Interviewer: The target is a ClbS/DfsB family four-helix bundle protein from Chloroflexota.

Target sequence: MPRVTNKQQLLDDASLSLSKLNTFLETLTSQEWEMEGIVGEWSVKDVLAHLAEWHQMVLGWYQAGLRGETPSVPAPGYTWRTLPDLNQSIYEKHHQRPLQEIRNWFLTSDQECITTVKSISEEDLFIRGLYPWMNNNALAAYFSANLSSHYTWALKEIKRGINQKRKNKLK

Starting binder: MKIDLEEFEDALKIGMMGSGILNEKTFYEAAKKAYRMVKGDNDAPVDEEELREAVKLFKKKLEEEQ

Modelled complex:
């Protein structure tokens, strides 16, 4: 994840990585969407819920900063040391939700992140430490991590898991 | 050449977010990317000893958090 250097690059990278992810997702059967064990114990649906929850989290941190508040980062009751526990709790919270609900949520949460990035001035997007919760990072880094970087990770892992399951089925 | 450890730690936390499920492999990849980000070159050769020491210090710092 290189540092992006301008807003248009951030948006272009997000758009391209999302397009690649969606292109692969369009090849999935309904069974493959909900098959467990695709990425660790997660299904493809669980991966999308994970992406959507992190969209909501980064948006919440940004909104708290706008209000002059300091959110608990990464989340209330969690630290960077316990990030795996946070991610497990996100999985458990959403795992039982219907596939179509999760797919719609991912679509909406991605669009909300894009709309928000477009609304942030170029200057504010790249000021390191604009809000206290950011330490020495820029908003652009937080959004890029939860857009292009996250989508690139998701595509790689989903492809690996789905391709392995498809191979085993042919045996 | 020594990297700025605070900058590395900040970049690594960003990378941990973008890596989804963290395991030893994905954490190591995030750490290499953070190292290269601090160097300012996505293709910078990784000094493995320097990286290992920076990761060790980061993990130690994480253990001190509550």
């Amino acid at each position: 994840m290189p540092r992006v250097t301008n807003k248009q690059q951030l948006l272009d990278d997000a758009s391209l990585s999302l397009s690649k992810l969606n292109t692969f997702l369009e090849t999935l059967t309904s069974q493959e969407w909900e098959m467990e064990g695709i990425v660790g114990e997660w299904s493809v649906k669980d991966v999308l819920a994970h992406l959507a929850e992190w969209h909501q989290m980064v948006l919440g941190w940004y909104q708290a900063g706008l209000r002059g508040e300091t959110p608990s980062v990464p989340a209330p009751g969690y630290t960077w040391r316990t990030l795996p526990d946070l991610n497990q709790s996100i999985y458990e919270k959403h795992h039982q939700r219907p596939l179509q609900e999760i797919r719609n949520w991912f679509l909406t949460s991605d669009q909300e992140c894009i709309t928000t990035v477009k609304s942030i001035s170029e200057e504010d997007l790249f000021i390191r430490g604009l809000y206290p919760w950011m330490n020495n990072n820029a908003l652009a880094a937080y959004f890029s991590a939860n857009l292009s970087s996250h989508y690139t990770w998701a595509l790689k892992e989903i492809k690996r898991g789905i391709n392995q399951k498809r191979k085993n089925k042919l045996k | 050449m020594k990297i700025d450890l605070e900058e590395f730690e900040d970049a690594l936390k960003i990378g941990m977010m973008g890596s989804g499920i963290l395991n030893e492999k994905t954490f190591y990849e995030a750490a290499k990317k953070a190292y290269r980000m601090v160097k300012g070159d996505n293709d910078a050769p990784v000094d493995e000893e320097e990286l290992r020491e920076a990761v060790k210090l980061f993990k130690k710092k994480l253990e001190e958090e509550q």

Designer: All structures and binding outcomes here are computed predictions, with no experiment behind them.

Interviewer: The binder's terminal Q66 only grazes the target's T79 and R81. How would Q66E change the interaction?

Designer: It likely wouldn't change it. E66 rests against R81 and forms a salt bridge with it, and binder L22 meets target L83, but predicted binding stays level. The starting design remains the template, the best design so far, on which each variant is built.

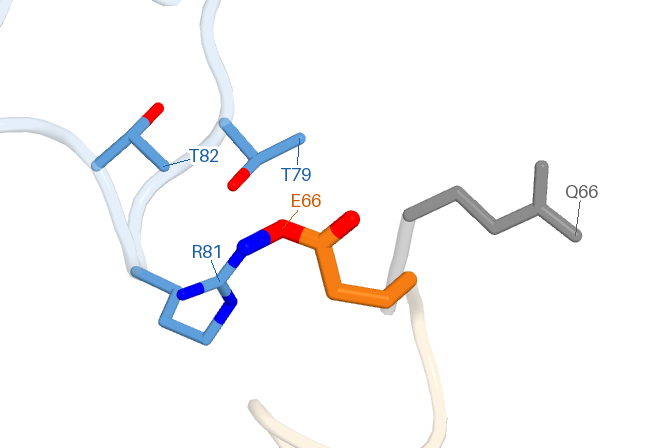
Q66E near target T79, R81 and T82, with the old side chain gray, the new one orange and target residues blue. The close-ups each come from a single predicted structure, whose polar contacts are dashed; the description keeps to bonds found in a majority of the models.

Interviewer: I14, in the binder's first helix, lies against target N137, A141 and Y142. Is I14V likely to strengthen binding?

Designer: No, it is probably neutral on this template, so I14 stays. Valine is one carbon smaller yet reaches the same residues, while binder D10 gains packing against target N136.

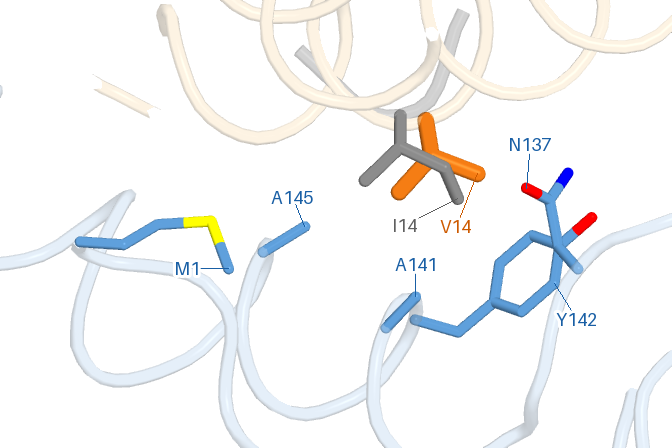
I14V with target N137, A141, Y142 and A145.

Interviewer: The binder's loop residue N42 touches target P2. Which direction does binding move with N42D?

Designer: Nowhere; the prediction stays flat. D42 only skims P2 and R3, so its new negative charge seems to find little use here. The template is unchanged.

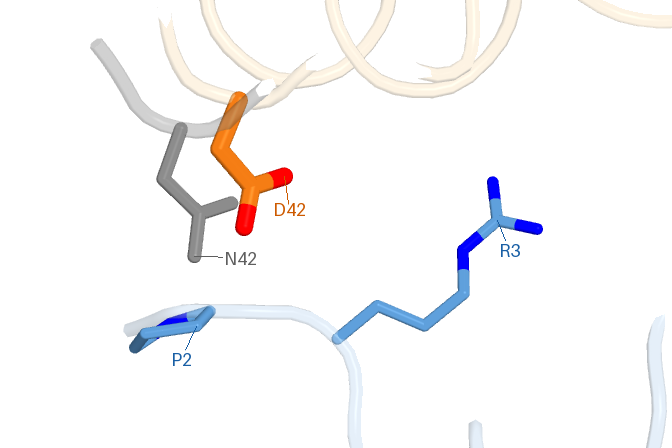
N42D beside target P2 and R3.

Interviewer: I21, in a binder loop, nestles against target V39, W42 and W153. How would I21V change the interaction?

Designer: It would probably make little difference, and I21 stays. V21 gives up that packing and just brushes target P84 and N87. The contacts don't explain why the loss costs so little.

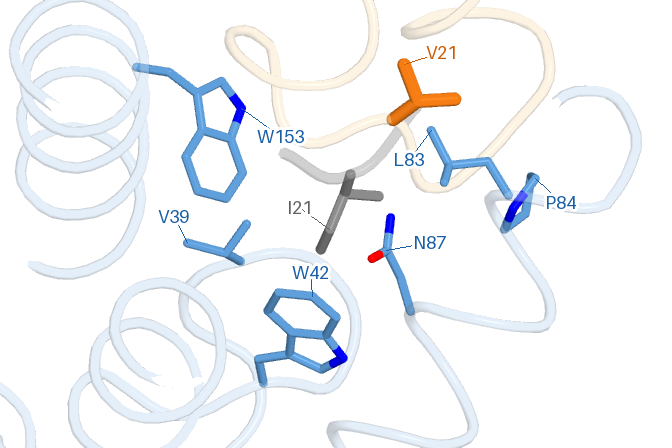
I21V among target V39, W42, P84, N87 and W153.

Interviewer: M37, in the binder's second helix, leans on target R3. Is M37W likely to strengthen binding?

Designer: No, probably neutral. Tryptophan touches both R3 and R128 of the target. Aromatic rings can pair well with arginine, but the wider contact brings no clear predicted gain, and M37 remains.

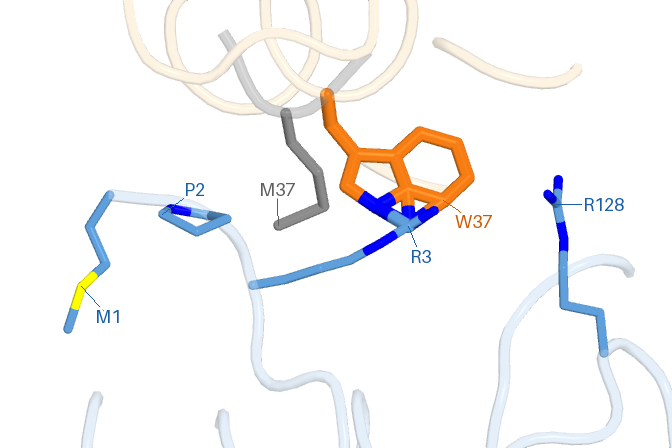
M37W near target P2, R3 and R128.

Interviewer: Binder I14 contacts target N137, A141 and Y142. G20, in a loop, lightly touches target H50, N87, H150 and W153, and K25, in the second helix, sits near the target's similarly charged R160. Which direction does binding move with I14M+G20W+K25H?

Designer: Downward, by prediction, so none is kept. M14 has the same partners, W20 presses against target W42, H50 and W153, and H25 makes no lasting contact. Binder L22 gains target W42, while I21 loses target V39. Replacing a flexible glycine with a bulky ring may disturb the loop, but the blame can't be assigned to any one substitution.

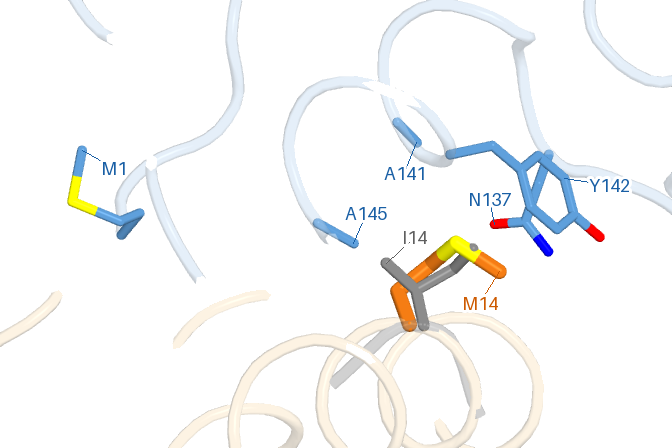
I14M with target N137, A141, Y142 and A145.

Interviewer: M16, in the binder's first helix, rests on target L83. How would M16W change the interaction?

Designer: It is predicted to weaken it greatly, so M16 stays. W16 lies against target P84 instead, and the backbone of binder G18 gains a hydrogen bond to target H150. A rigid, bulky ring probably can't reproduce the fit of flexible methionine against L83.

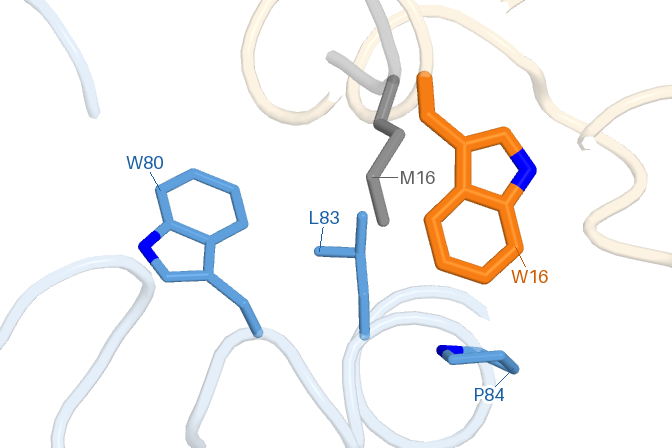
M16W beside target W80, L83 and P84.

Interviewer: In the binder's loops, S19 hydrogen-bonds through its backbone to target W153, G40 has no stable partner, and N42 touches target P2. Is S19Y+G40E+N42D likely to strengthen binding?

Designer: Yes, likely, and this variant becomes the template. Y19 packs against W153, E40 forms a salt bridge with target R128, and D42 keeps P2 while hydrogen-bonding to the backbone of target R3. Binder G20 also gains a backbone hydrogen bond to target N87. Aromatic packing and acids near arginines are both plausible contributors. N42D alone looks neutral on the earlier template, but the shares within this combination are unknown.

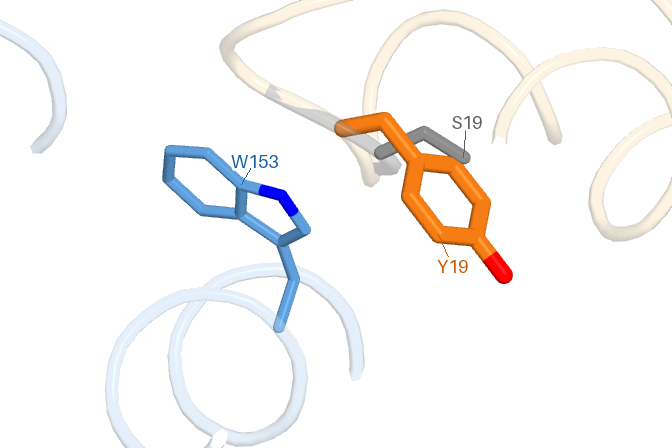
S19Y beside target W153.

Interviewer: D10, in the binder's first helix, hydrogen-bonds to the backbone of target N136, and its own backbone bonds to N137. Which direction does binding move with D10L?

Designer: Sharply downward in the prediction, so D10 is retained. Leucine touches target N135 and N136, but the hydrogen bonds are gone. This asparagine-rich loop apparently needs a polar partner, and nonpolar contact is a poor replacement.

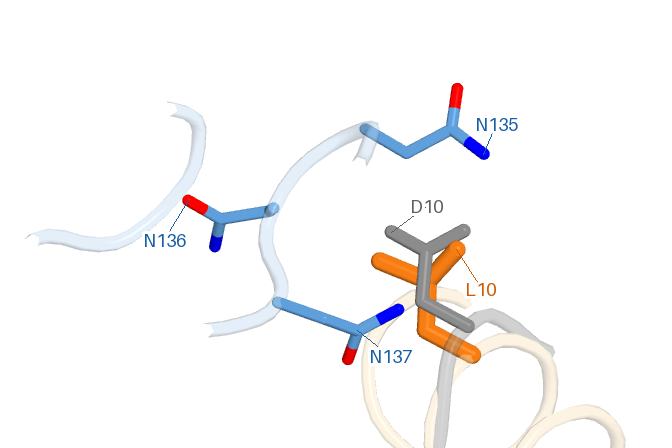
D10L with target N135, N136 and N137.

Interviewer: G18, at the end of the same helix, makes glancing contact with target A145, S149, H150 and W153. How would G18A change the interaction?

Designer: It likely wouldn't change it. Alanine settles against S149, suggesting there is room for a methyl group but little reward for it. The template keeps G18.

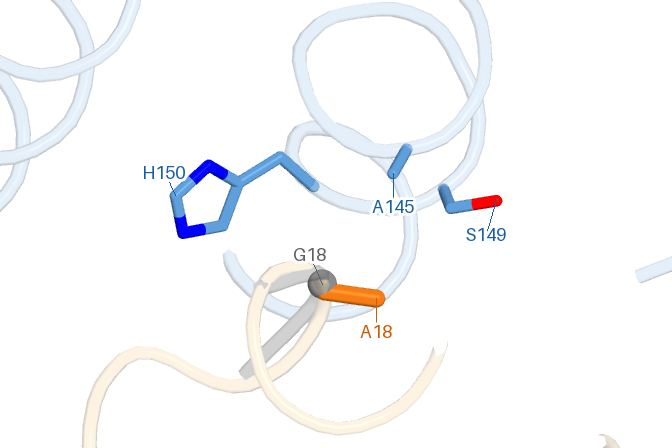
G18A near target A145, S149 and H150.

Interviewer: The binder's loop residue N23 has no consistent contact with the target. Is N23T likely to strengthen binding?

Designer: Yes, likely, and T23 joins the template. It has no consistent target contact either, so the contacts don't explain the gain. Threonine might steady the turn into the second helix, though that is conjecture.

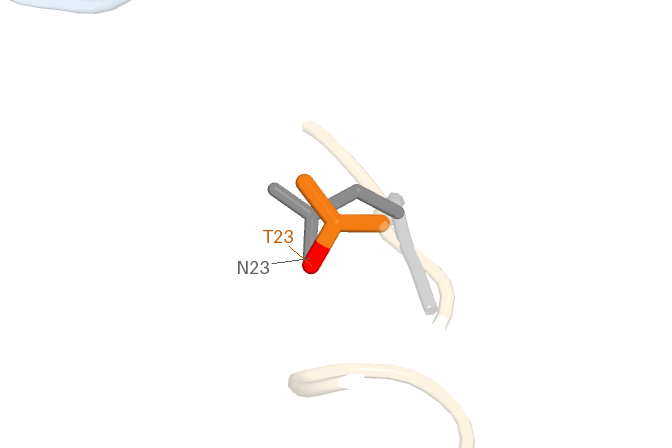
N23T, with no target residue close enough to be drawn.

Interviewer: M17, in the binder's first helix, sits among target W54, W61, W80, Y142 and A145, with a backbone hydrogen bond to H150. Which direction does binding move with M17N?

Designer: Steeply downward, as modelled, so M17 stays. Asparagine keeps W54, W80 and the H150 bond, and adds a hydrogen bond to target N146, but loses W61, Y142 and A145. A short polar side chain probably underfills this aromatic pocket and pays a price for shedding water.

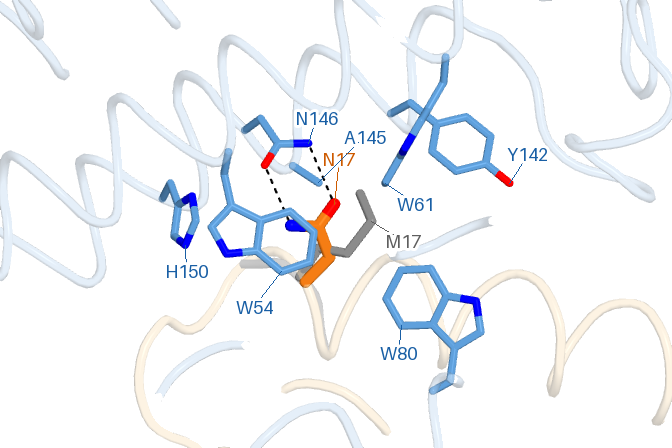
M17N among target W54, W61, W80, Y142, N146 and H150.

Interviewer: In the current template, binder M37 only brushes target R3. How would M37R change the interaction?

Designer: Predicted binding would stay about the same, and M37 remains. R37 lies against R3, bringing positive charges together, and binder E40 loses its backbone hydrogen bond to R3 and its salt bridge with target R128. That these changes are tolerated suggests a forgiving part of the interface.

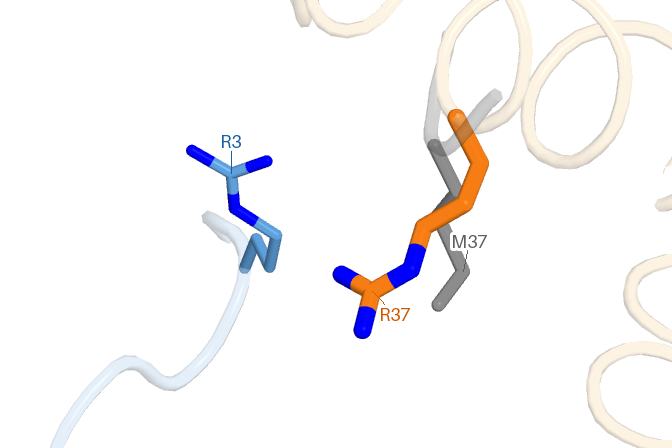
M37R beside target R3.

Interviewer: Binder I14 still lies against target N137, A141 and Y142. On the present template, is I14V likely to strengthen binding?

Designer: Yes, likely, and V14 is carried forward. Its partners are unchanged, but binder E7 gains packing against target N136 and D10 against N135, while M17 loses target A145. The smaller side chain may let the helix settle toward that target loop. Since I14V is predicted neutral in the starting design, any benefit seems to depend on the substitutions adopted since.

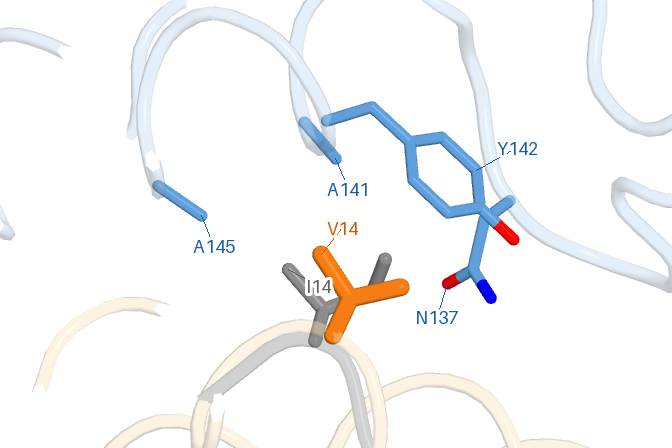
I14V with target N137, A141, Y142 and A145.

Interviewer: Back to binder M16, resting on target L83. Which direction does binding move with M16A?

Designer: Downward, the prediction says, so M16 stays. Alanine has no stable target contact. Elsewhere, binder E7 loses its salt bridge with target R128, D10 a hydrogen bond to N136, and L62 its contact with R81. With both alanine and tryptophan faring worse, the position seems to need enough length to reach L83 without excess bulk.

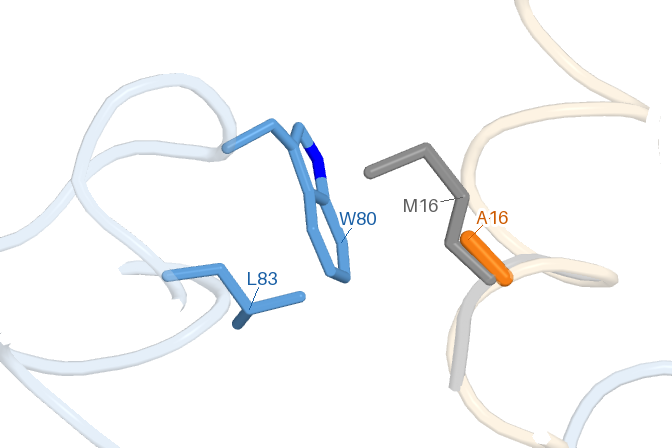
M16A near target W80 and L83.

Interviewer: Binder G18 still only skims target A145, S149, H150 and W153. With V14 in place, how would G18A change the interaction?

Designer: Again, it likely wouldn't. Alanine meets S149 as before, apparently fitting without adding much, and the template keeps glycine.

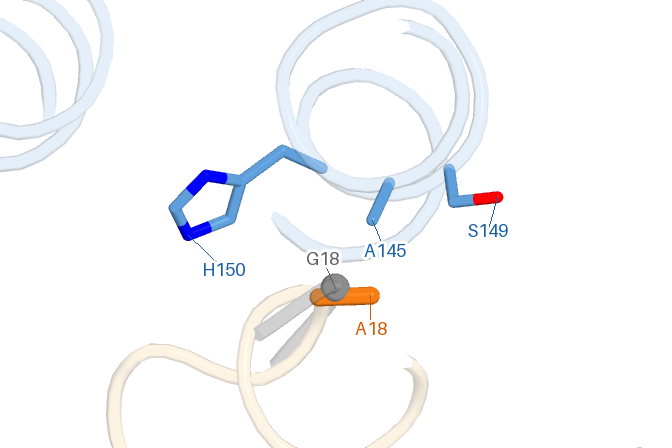
G18A with target A145, S149 and H150.

Interviewer: The binder's loop residue E40 now holds the target through a backbone hydrogen bond to R3. Is E40Q likely to strengthen binding?

Designer: No, probably neutral, so E40 stays. Glutamine makes the same backbone bond, which suggests that the negative charge is dispensable in this template.

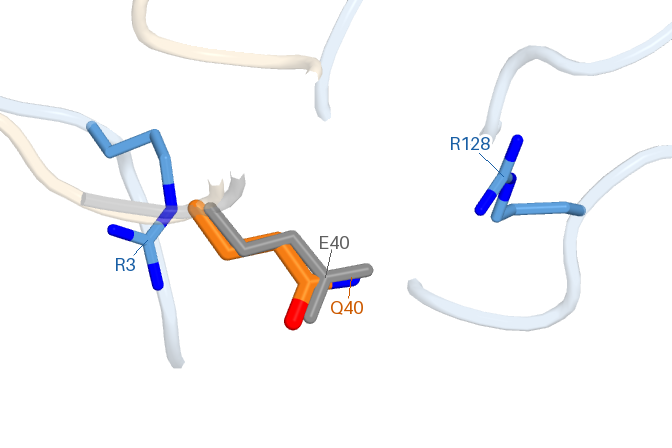
E40Q near target R3 and R128.

Interviewer: Which design comes out best overall?

Designer: The one carrying I14V+S19Y+N23T+G40E+N42D. It is predicted to bind far better than the start, and its interface is modelled with confidence.

Final binder: MKIDLEEFEDALKVGMMGYGILTEKTFYEAAKKAYRMVKEDDDAPVDEEELREAVKLFKKKLEEEQ

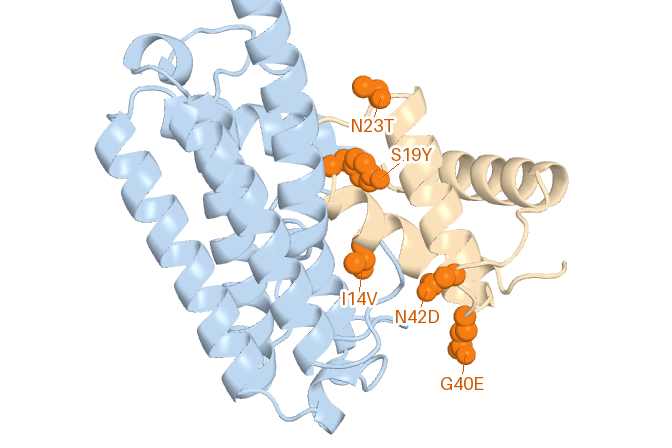
The final complex, with the target pale blue, the binder pale orange and side chains that differ from the start as orange spheres.

Interviewer: What does this target want from a binder?

Designer: The predictions favor an interface anchored by the binder's first helix. Position 17 wants a long, flexible nonpolar side chain, here methionine, in the target's pocket of W54, W61, W80 and Y142. Position 16 favors methionine against target L83, and position 10 a hydrogen-bond acceptor such as aspartate facing the target's N135 to N137 loop. At 14, compact valine is preferred once the other substitutions are present.

In the binder's loops, the predictions favor T23, for reasons the contacts don't reveal, and the combination of Y19 against target W153 with E40 and D42 near target R3, although the charge at 40 appears optional. Binder positions 18, 21, 37 and 66 tolerate the substitutions tried without clear gain.

They argue against leucine at 10, a short polar residue at 17, a much larger or smaller residue at 16, and I14M+G20W+K25H as a set. An added salt bridge or wider contact does not by itself mean better predicted binding, so preserving the fit of the anchors comes first.